Mutations in an antibody Fv against a Bacillales PIN domain-containing protein

Target, a PIN domain-containing protein from Bacillales: MYRKKGRKRLMLDSNLIKQLIKERSELHLNDPKGYDFWERLTELLSANTLETIEFFEACTEQEAYWLSEIFEDISARVNSRDFIECIKRVDRKYPELQLSKDIRVAEDFMDRT

Starting Fv, with VH and VL each numbered sequentially: VH: QVQLQESGPGLVKPSETLSLTCTVSGFYSYGDSIHWVRQAPGKGLEWLGVIRSFDRTAYNTPFTSRLTISVDTSKNQFSLKLSSVTAADTAVYYCARAYKDIIDHWGQGTLVTVSS VL: EIVLTQSPDFQSVTPKEKVTITCRASQSIDNDLHWYQQKPDQSPKLLIKHASTLESGIPSRFSGSGSGTDFTLTINSLEAEDAATYYCQQDFRYPFTFGQGTKLEIK

Co-folded model of the target and the binder:
Amino acid sequence: MYRKKGRKRLMLDSNLIKQLIKERSELHLNDPKGYDFWERLTELLSANTLETIEFFEACTEQEAYWLSEIFEDISARVNSRDFIECIKRVDRKYPELQLSKDIRVAEDFMDRT
Amino acid sequence: QVQLQESGPGLVKPSETLSLTCTVSGFYSYGDSIHWVRQAPGKGLEWLGVIRSFDRTAYNTPFTSRLTISVDTSKNQFSLKLSSVTAADTAVYYCARAYKDIIDHWGQGTLVTVSS
Amino acid sequence: EIVLTQSPDFQSVTPKEKVTITCRASQSIDNDLHWYQQKPDQSPKLLIKHASTLESGIPSRFSGSGSGTDFTLTINSLEAEDAATYYCQQDFRYPFTFGQGTKLEIK
């Protein structure tokens, strides 16, 4: 992670993201608190596309599994071909997760404004 | 277990708005979506549209100008509104849940007749 | 829009025989094809997902095969309760579409 010269920017807090994923993974699927985690994760992972890509390049299989739930929400906010190509690389890295459909949905919600 | 139940008026006048509600229980998984499908008497299944997380919707092409799908999360209720109806909109209307886009639970359906 | 064409439209079949229903997609949809059974006055019921995966609780006499554009639903040793209309459906891209249906009747 880097800072742009001459500008202070919000830094992606990868430790917070990892902790939120862990807490999400411990919730029962029916727990309404799940929506708060998804909203927070989407906000954090949509703030800076380059940092989001860096996070996904380094994420574990379990992290990719849980974050696949919000691929489409991130995509709609960042509207970035680079993000789509990033999650395609994640799918190739972890083929057992079978993310191709989640990625097509994320692609479908690019550029809808 | 997911359960869905459609409700609304069984009779709608031509040119008015058809309005249905789907009440869903057991629906809390992220990645769940609610689809609406209709079936005219003696005819096949016709996909109308979907609502996904953060109220993202997609509609079948013939319906993009007339169809609105929405949700009231405080009531676990999904709504379908179809404006400017004609006799061609007479059908059984289903709401259905999909997990990761696979529609695996259907409501019982409700018949809506468009007639003066 | 992805058009799904089923064959045949209707079939009258003797119990215990093998039944084959086909679904052809107007473009490749990988394995994003699902099969539904609808009995008279009932909601559709999912039988097969992802072209070939049997849904929990569905009898093993049902099977599915295919990928790309050509798909087949097979009922091995037809039972009387299998009289129904069968639909293929794709979720590869919006809008989702159904085939026109295949009605099976028992002789």
């Amino acid at each position: 992670m880097y800072r742009k010269k001459g500008r202070k920017r919000l830094m992606l807090d990868s430790n917070l993201i990892k902790q939120l994923i862990k807490e999400r993974s411990e919730l029962h699927l029916n727990d309404p608190k799940g929506y708060d985690f998804w909203e927070r994760l989407t906000e954090l992972l949509s703030a800076n596309t380059l940092e989001t890509i860096e996070f996904f390049e380094a994420c574990t299989e379990q992290e990719a599994y849980w974050l696949s739930e919000i691929f489409e929400d991130i995509s709609a906010r960042v509207n970035s071909r680079d993000f789509i190509e990033c999650i395609k690389r994640v799918d190739r890295k972890y083929p057992e997760l079978q993310l191709s459909k989640d990625i097509r949905v994320a692609e479908d919600f690019m550029d809808r404004t | 277990q997911v359960q869905l139940q459609e409700s609304g008026p069984g009779l709608v006048k031509p040119s008015e708005t058809l309005s249905l509600t789907c009440t869903v229980s057991g629906f809390y998984s992220y990645g769940d979506s609610i689809h609406w499908v209709r079936q005219a008497p003696g005819k096949g299944l016709e996909w109308l549209g979907v609502i996904r997380s953060f109220d993202r919707t997609a509609y079948n092409t013939p319906f993009t100008s007339r169809l609105t799908i929405s949700v009231d999360t405080s009531k676990n209720q999904f709504s379908l509104k179809l404006s400017s109806v004609t006799a061609a909109d007479t059908a059984v209307y289903y709401c259905a849940r999909a997990y990761k886009d696979i529609i695996d639970h259907w409501g019982q359906g409700t018949l809506v007749t468009v007639s003066s | 829009e992805i058009v799904l064409t089923q064959s045949p439209d209707f079939q009258s079949v003797t119990p215990k025989e093998k039944v084959t229903i086909t679904c052809r997609a107007s473009q490749s949809i990988d394995n994003d094809l699902h099969w539904y059974q609808q009995k008279p006055d009932q909601s559709p019921k999912l039988l097969i997902k992802h072209a070939s995966t049997l849904e929990s609780g569905i009898p093993s006499r049902f099977s599915g095969s295919g990928s790309g554009t050509d798909f087949t639903l097979t009922i091995n040793s037809l039972e009387a309760e299998d009289a129904a209309t069968y639909y293929c459906q794709q979720d590869f891209r919006y809008p989702f579409t159904f085939g026109q249906g295949t009605k099976l009747e028992i002789k």

All structures and outcomes here come from interface predictions, not from measurements.

1. The first mutant was VH Tyr30Trp/VL Phe92Leu. VH Tyr30, in CDR-H1, lay against target Trp38, Glu69 and Ile70 and hydrogen-bonded to Asp73. VL Phe92, in CDR-L3, met target Arg104 through packing and a backbone hydrogen bond. The predicted verdict was a loss against the starting design, which remained the running best. No reliable pose emerged, so crowding by the indole and poorer packing by leucine were both possible causes.

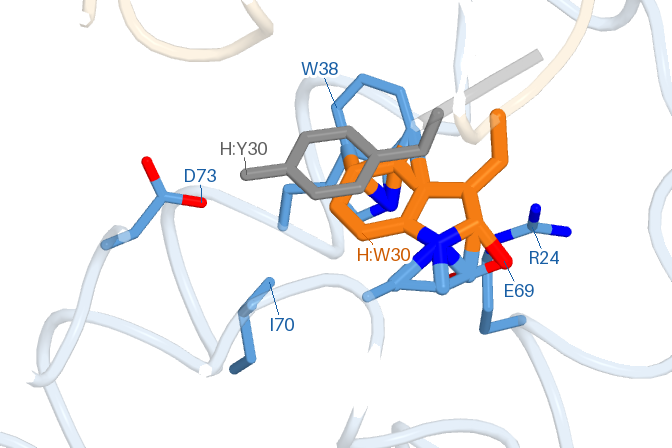
VH Tyr30Trp near target Trp38, Glu69, Ile70 and Asp73, with the old side chain gray, the new one orange and target residues blue. Here and below, any dashes link polar atoms that lie close in one sampled model; the text follows the consensus of the predictions, so the two can differ.

2. VH Tyr30Val alone replaced that same tyrosine beside target Trp38, Glu69, Ile70 and Asp73. Compared with the running best, it was computed to be worse. Its placement was uncertain, but in this background a short, branched side chain probably could not cover the surface that the ring had reached.

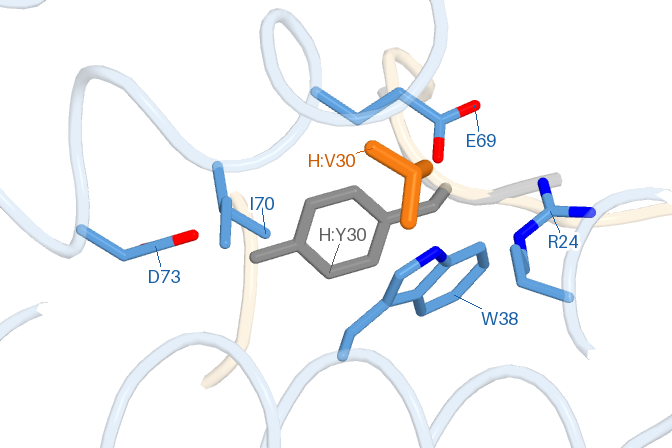
VH Tyr30Val laid onto the earlier pose, with target Trp38, Glu69, Ile70 and Asp73.

3. VL Phe92Tyr/Tyr94Trp enlarged two CDR-L3 aromatics, which rested on target Arg104 and Phe109 respectively. If tested, this mutant was expected to fall far behind the running best. There was no dependable structure to inspect. Tryptophan may have fitted poorly against target Phe109, although the pair did not separate the two effects.

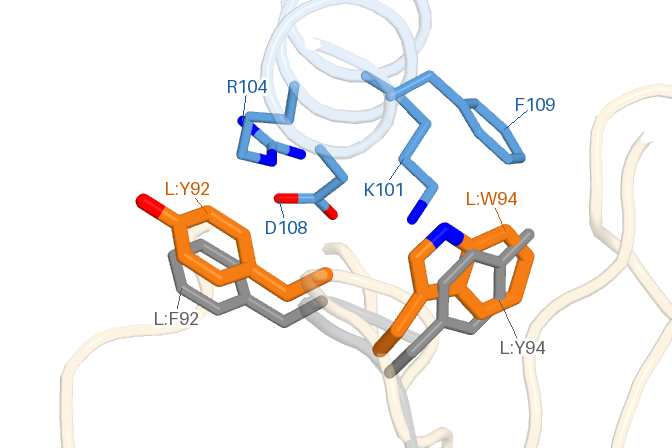
VL Phe92Tyr/Tyr94Trp with target Lys101, Arg104, Asp108 and Phe109.

4. VH Arg52Ser shortened a CDR-H2 residue that formed a salt bridge with target Glu72 and leaned on Phe109. The prediction was a large loss. The complex could not be modelled with confidence. Serine has neither arginine's charge nor its reach, so it likely gave up both interactions at once.

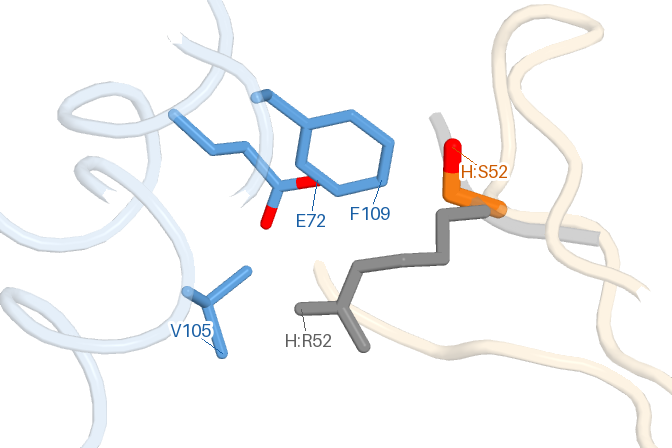
VH Arg52Ser superimposed on the earlier pose, beside target Glu72, Val105 and Phe109.

5. VH Asp101Ala removed the CDR-H3 carboxylate that paired with target Lys101. Against the running best, it ranked far worse in the calculation. No trustworthy pose was available, but so large an effect from one mutation suggested that this salt bridge was an anchor.

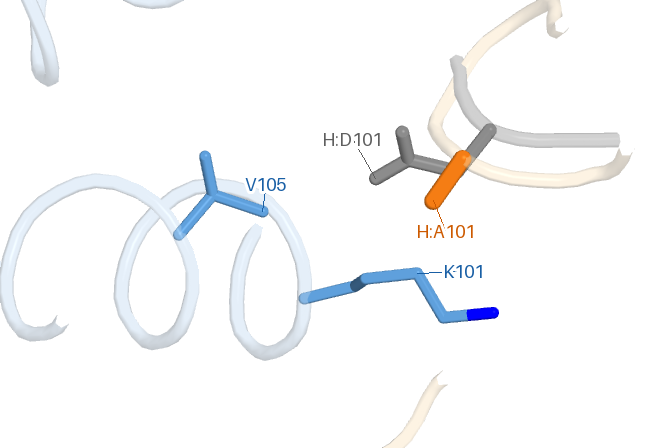
VH Asp101Ala with target Lys101 and Val105.

6. VH Ser53Tyr/VL Phe92Pro changed a CDR-H2 serine hydrogen-bonded to target Asp73, along with the ring on target Arg104. This mutant was predicted to trail the running best by a wide margin. Its binding mode was unresolved. Proline could have distorted the CDR-L3 backbone that bonded to target Arg104, or the rigid tyrosine ring could have crowded CDR-H2.

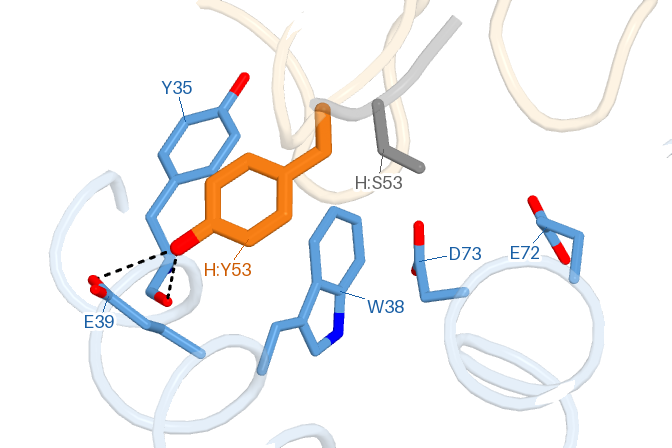
VH Ser53Tyr among target Tyr35, Trp38, Glu39, Glu72 and Asp73.

7. VH Tyr28Lys/VH Tyr30Arg/VL Phe92Trp put two positive charges into CDR-H1 and a larger ring beside target Arg104. VH Tyr28 had only grazed target Leu29, Asn30 and Tyr35, while VH Tyr30 sat against target Trp38, Glu69 and Ile70. The computed verdict was a loss. Without a credible pose the cause stayed open, but acidic target residues nearby did not make this more basic combination an improvement.

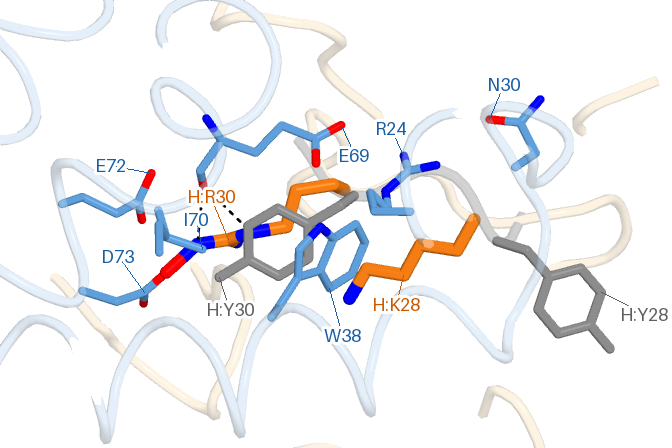
VH Tyr28Lys/Tyr30Arg with target Asn30, Trp38, Glu69, Ile70 and Asp73.

8. VH Lys100Asn/VH Asp101Tyr/VL Tyr94Ala replaced the CDR-H3 salt-bridge partners of target Asp102 and Lys101, plus a ring touching target Phe109. It was modelled as worse than the running best. The new contacts could not be established, though lost charge pairing and packing were plausible causes. The drop was smaller than for VH Asp101Ala alone, which the contacts did not explain.

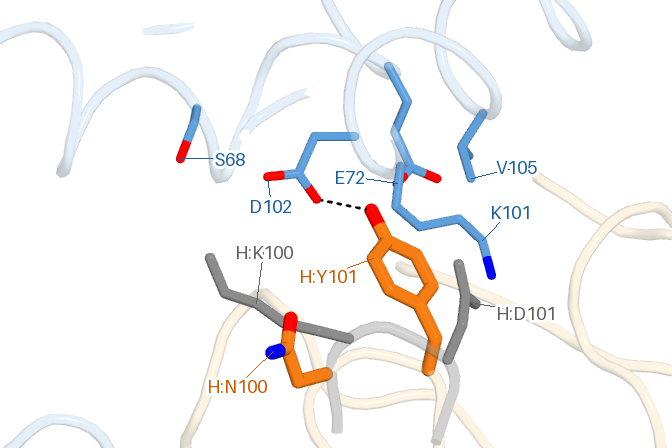
VH Lys100Asn/Asp101Tyr near target Ser68, Lys101, Asp102 and Val105.

9. VH Lys100Ser/VH Asp101Thr/VL Arg93Ile neutralized the residues paired with target Asp102, Lys101 and Asp108, in that order. A test was expected to put it far behind the running best. No convincing complex was obtained. Small hydroxyl side chains and an isoleucine probably could not stand in for charges on this strongly charged helix, though no single mutation could be blamed.

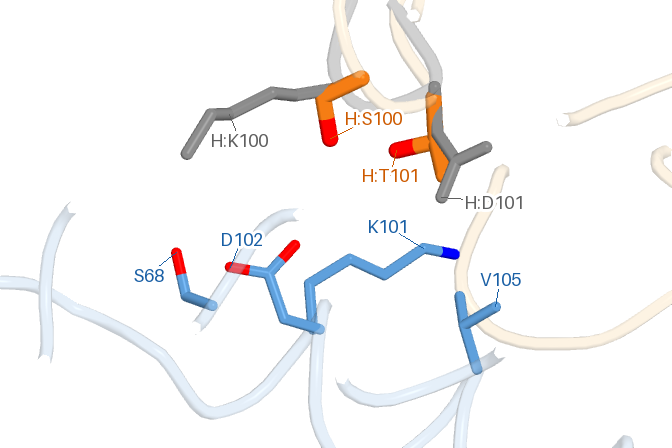
VH Lys100Ser/Asp101Thr placed on the earlier pose, with target Ser68, Lys101, Asp102 and Val105.

10. VH Ser29Ala/VL Tyr94Arg altered a CDR-H1 serine that brushed target Leu29 and Trp38, and the tyrosine against target Phe109. The pair came out as a predicted loss. Its geometry was uncertain. Trading an aromatic contact for a flexible, charged side chain was a reasonable suspect, but the alanine could also have contributed.

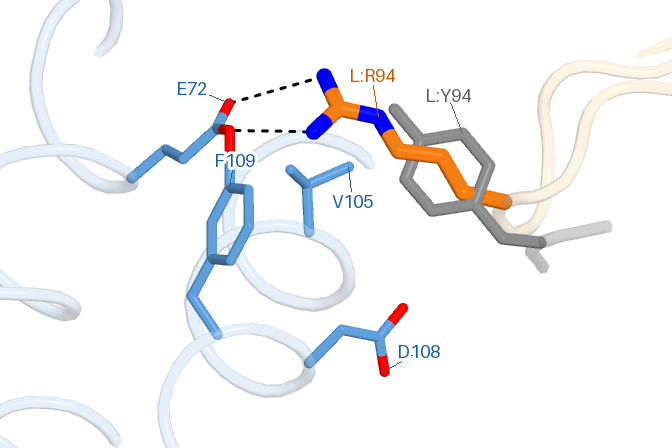
VL Tyr94Arg with target Glu72, Val105, Asp108 and Phe109.

11. VH Tyr30Phe/VL Phe92Tyr took the hydroxyl off the residue bonded to target Asp73 and added one to the ring on target Arg104. It was computed to be equivalent to the running best and was not kept. VH Phe30 settled against target Gly34, Tyr35 and Trp38, and VH Ser53 also picked up target Trp38. VL Tyr92 preserved both interactions with target Arg104. The rearranged packing may have offset the missing hydrogen bond.

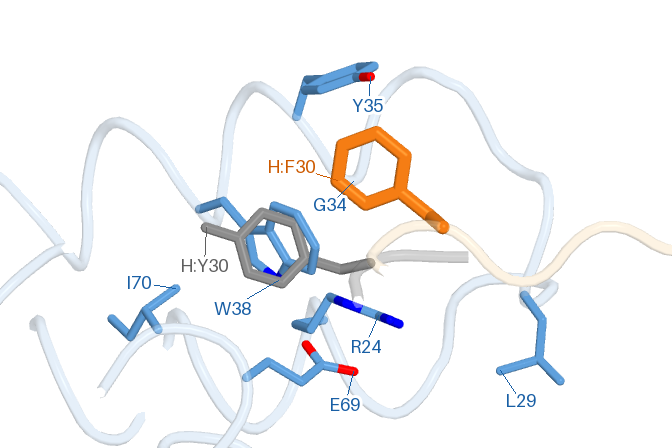
VH Tyr30Phe with target Gly34, Tyr35, Trp38, Glu69 and Ile70.

12. VH Gly26Tyr/VL Phe96Ile changed CDR-H1 and CDR-L3 residues in marginal contact with target Asn30 and Lys101 respectively. It was expected to finish level with the running best, which stayed unchanged. VH Tyr26 still only skimmed target Asn30, and VL Ile96 made no persistent contact. VL Asp91 gained a salt bridge to target Lys101, and VL Tyr94 a backbone hydrogen bond to target Asp108, without any net predicted benefit.

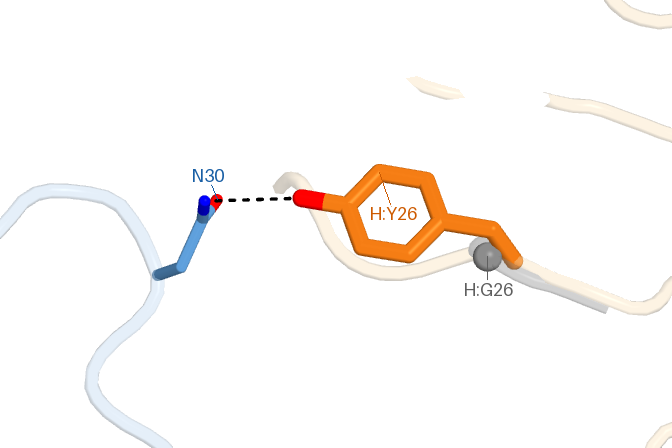
VH Gly26Tyr beside target Asn30, with the old binder laid onto the new pose.

13. VH Gly26Ser put a small polar side chain on the glycine at the edge of target Asn30. The predicted verdict was neutral, and glycine stayed. The serine had no lasting target contact, suggesting a tolerant, peripheral position. Contacts appeared elsewhere without shifting the outcome: VH Tyr30 touched target Tyr35, while VH Arg56 and VL Asp91 formed salt bridges with target Glu72 and Lys101.

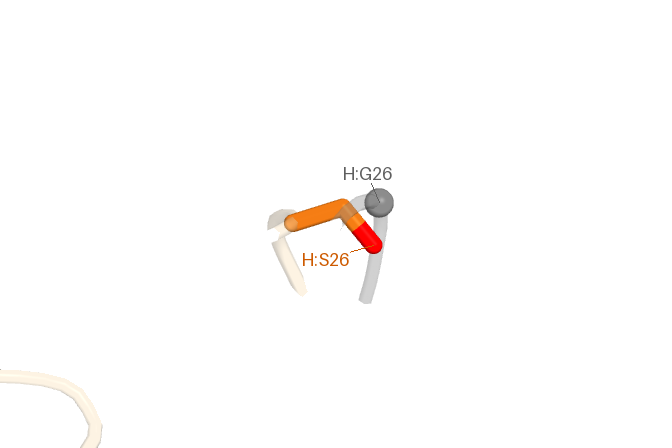
VH Gly26Ser, with no target residue near enough to be drawn.

14. VH Phe27His/Tyr30Phe/Thr57Asp combined a CDR-H1 position without steady target contact, the tyrosine by target Trp38 and Asp73, and a CDR-H2 threonine just reaching target Phe109. Relative to the running best, the prediction was worse. No pose could be trusted. Since VH Phe30 had been tolerated in mutant 11, suspicion fell on altered loop support from the histidine or a carboxylate beside the hydrophobic target Phe109.

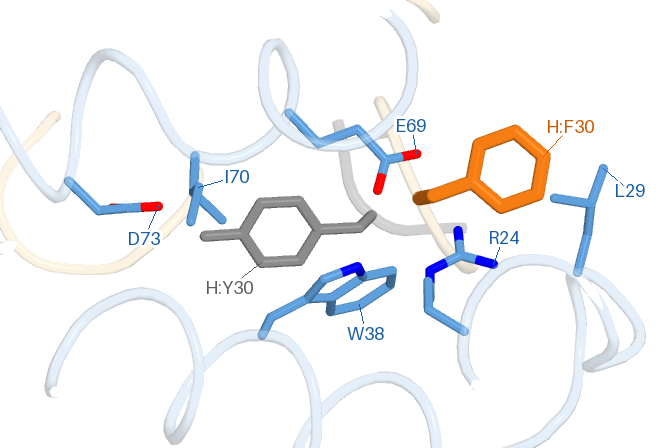
VH Tyr30Phe overlaid on the earlier pose, with target Trp38, Glu69, Ile70 and Asp73.

15. VH Phe54Asp/VL Phe92Tyr replaced a CDR-H2 ring lying against target Glu39 and Asp73, and again added a hydroxyl by target Arg104. It was predicted to come out ahead and became the running best, with both mutations carried forward. VH Asp54 formed a salt bridge with target Arg77, despite sitting near the like-charged target Asp73, and VL Tyr92 kept the old contacts. VH Arg56 gained a salt bridge to target Glu72, while VH Tyr30 and Tyr99 gained packing against target Asp73 and Leu29. The bridge to target Arg77 was the likeliest explanation, although the aspartate was never tried alone.

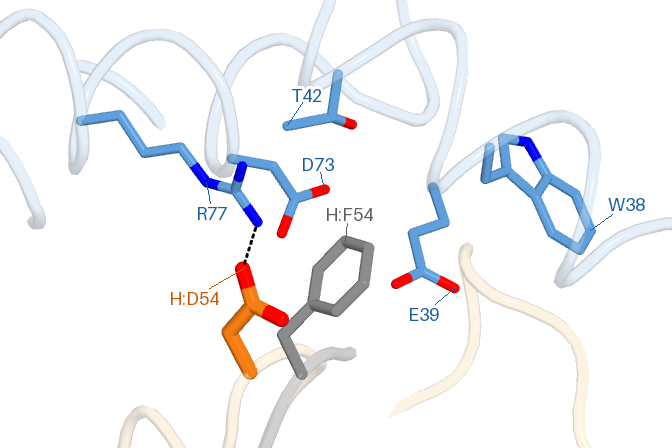
VH Phe54Asp with target Trp38, Glu39, Thr42, Asp73 and Arg77.

16. VH Gly31Arg added a long, charged side chain at a CDR-H1 position with no regular target contact. The computed result was a loss, so glycine was retained. The arginine hydrogen-bonded to target Ser68, lay against Glu69 and formed a salt bridge with Asp102. However, VH Asp54 lost its bridge to target Arg77, and VH Ser53 and Tyr99 lost hydrogen bonds to target Asp73 and Glu69. Making room for the arginine apparently cost more than its own contacts returned.

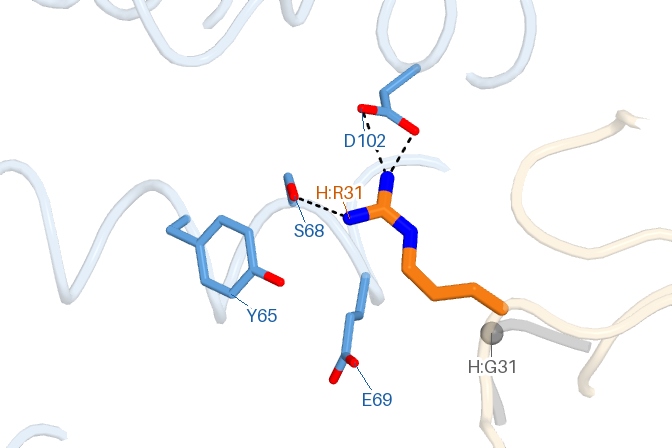
VH Gly31Arg with target Tyr65, Ser68, Glu69 and Asp102.

17. VH Ser29Phe enlarged a residue in light contact with target Leu29, Asn30 and Trp38. It was modelled as better than the running best and took its place. The phenylalanine made no steady target contact in this model, so direct contacts did not explain the gain. An effect on the shape of CDR-H1 was one possibility.

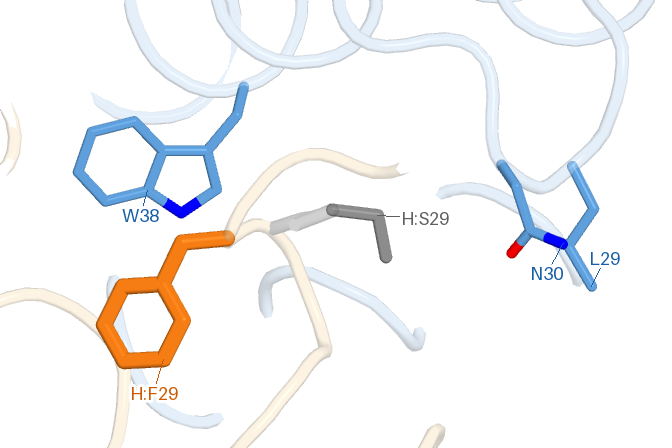
VH Ser29Phe with target Leu29, Asn30 and Trp38.

18. VH Tyr30Val/VH Ser53Arg/VL Asp91Leu changed three loops. VH Tyr30 now rested on target Trp38 and Ile70, and VH Ser53 touched target Trp38 and hydrogen-bonded to Asp73. VL Asp91, in CDR-L3, met target Lys101 through packing and a backbone hydrogen bond. The mutant was expected to finish ahead of the running best, and all three mutations were kept. VH Arg53 lay against target Tyr35 and Trp38, bonded to the Glu69 backbone and formed a salt bridge with Asp73. VH Val30 contacted the target loop at Asn30, Asp31 and Pro32. VL Leu91 retained the backbone bond, and VL Asn31 gained a hydrogen bond to target Gln98. The arginine may have taken over the tyrosine's patch, which would explain why a valine unfavorable in mutant 2 was acceptable here, but the individual contributions were not separated.

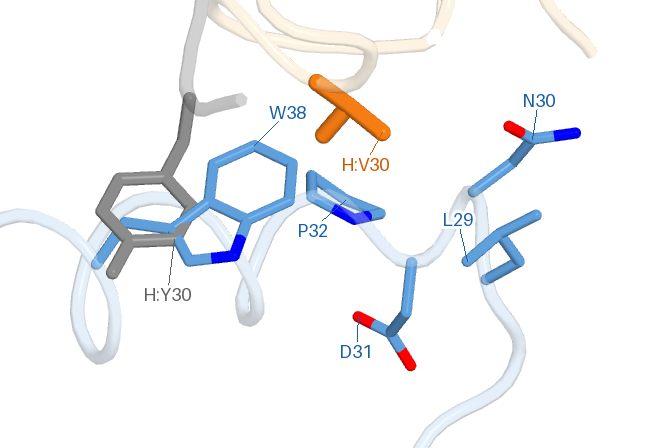
VH Tyr30Val with target Leu29, Asn30, Asp31, Pro32 and Trp38, the old binder laid onto the new pose.

Mutant 18 was the best design overall, with a confidently modelled interface, and was predicted to be far better than the start. It carried VH Ser29Phe/Tyr30Val/Ser53Arg/Phe54Asp and VL Asp91Leu/Phe92Tyr.

Its sequence was: VH: QVQLQESGPGLVKPSETLSLTCTVSGFYFVGDSIHWVRQAPGKGLEWLGVIRRDDRTAYNTPFTSRLTISVDTSKNQFSLKLSSVTAADTAVYYCARAYKDIIDHWGQGTLVTVSS VL: EIVLTQSPDFQSVTPKEKVTITCRASQSIDNDLHWYQQKPDQSPKLLIKHASTLESGIPSRFSGSGSGTDFTLTINSLEAEDAATYYCQQLYRYPFTFGQGTKLEIK

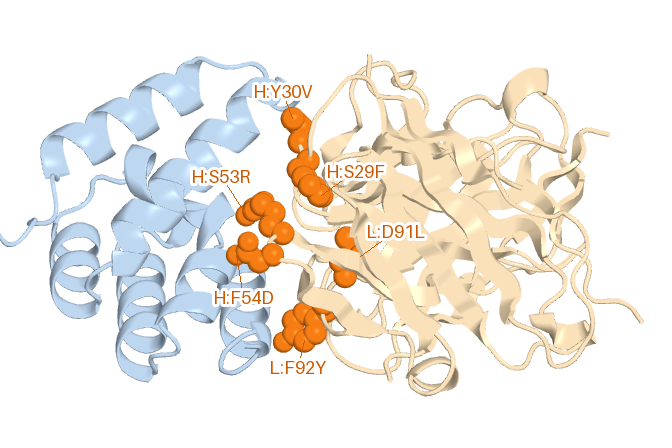
The whole final complex, with the target pale blue, the binder pale orange and side chains that differ from the start as orange spheres.

The predictions favored precisely placed charges. The clearest cases were VH Arg52 against target Glu72 and VH Asp101 against target Lys101, where single replacements were very costly. In the final model, VH Arg53 and Arg56 also engaged target Asp73, VH Asp54 paired with target Arg77, VH Lys100 with target Asp102, and VL Asp30 and Asp32 with target Arg104.

They also favored covering the target's aromatics. Target Trp38 was served by tyrosine or phenylalanine at VH 30, or by VH Arg53 alongside VH Val30. VH Phe29 improved the prediction and touched target Tyr35 in the final model, while VL Tyr94 joined VH Arg52 and Arg56 on target Phe109. At VL 92, either phenylalanine or tyrosine suited target Arg104.

The predictions argued against neutralizing the CDR-H3 charges, shrinking VH 30 to valine on its own, or adding an arginine at VH 31 at the expense of neighboring bonds. Every mutant that replaced VL Tyr94 also ranked lower, though always with other mutations present, and changes at VH 26 offered no predicted advantage.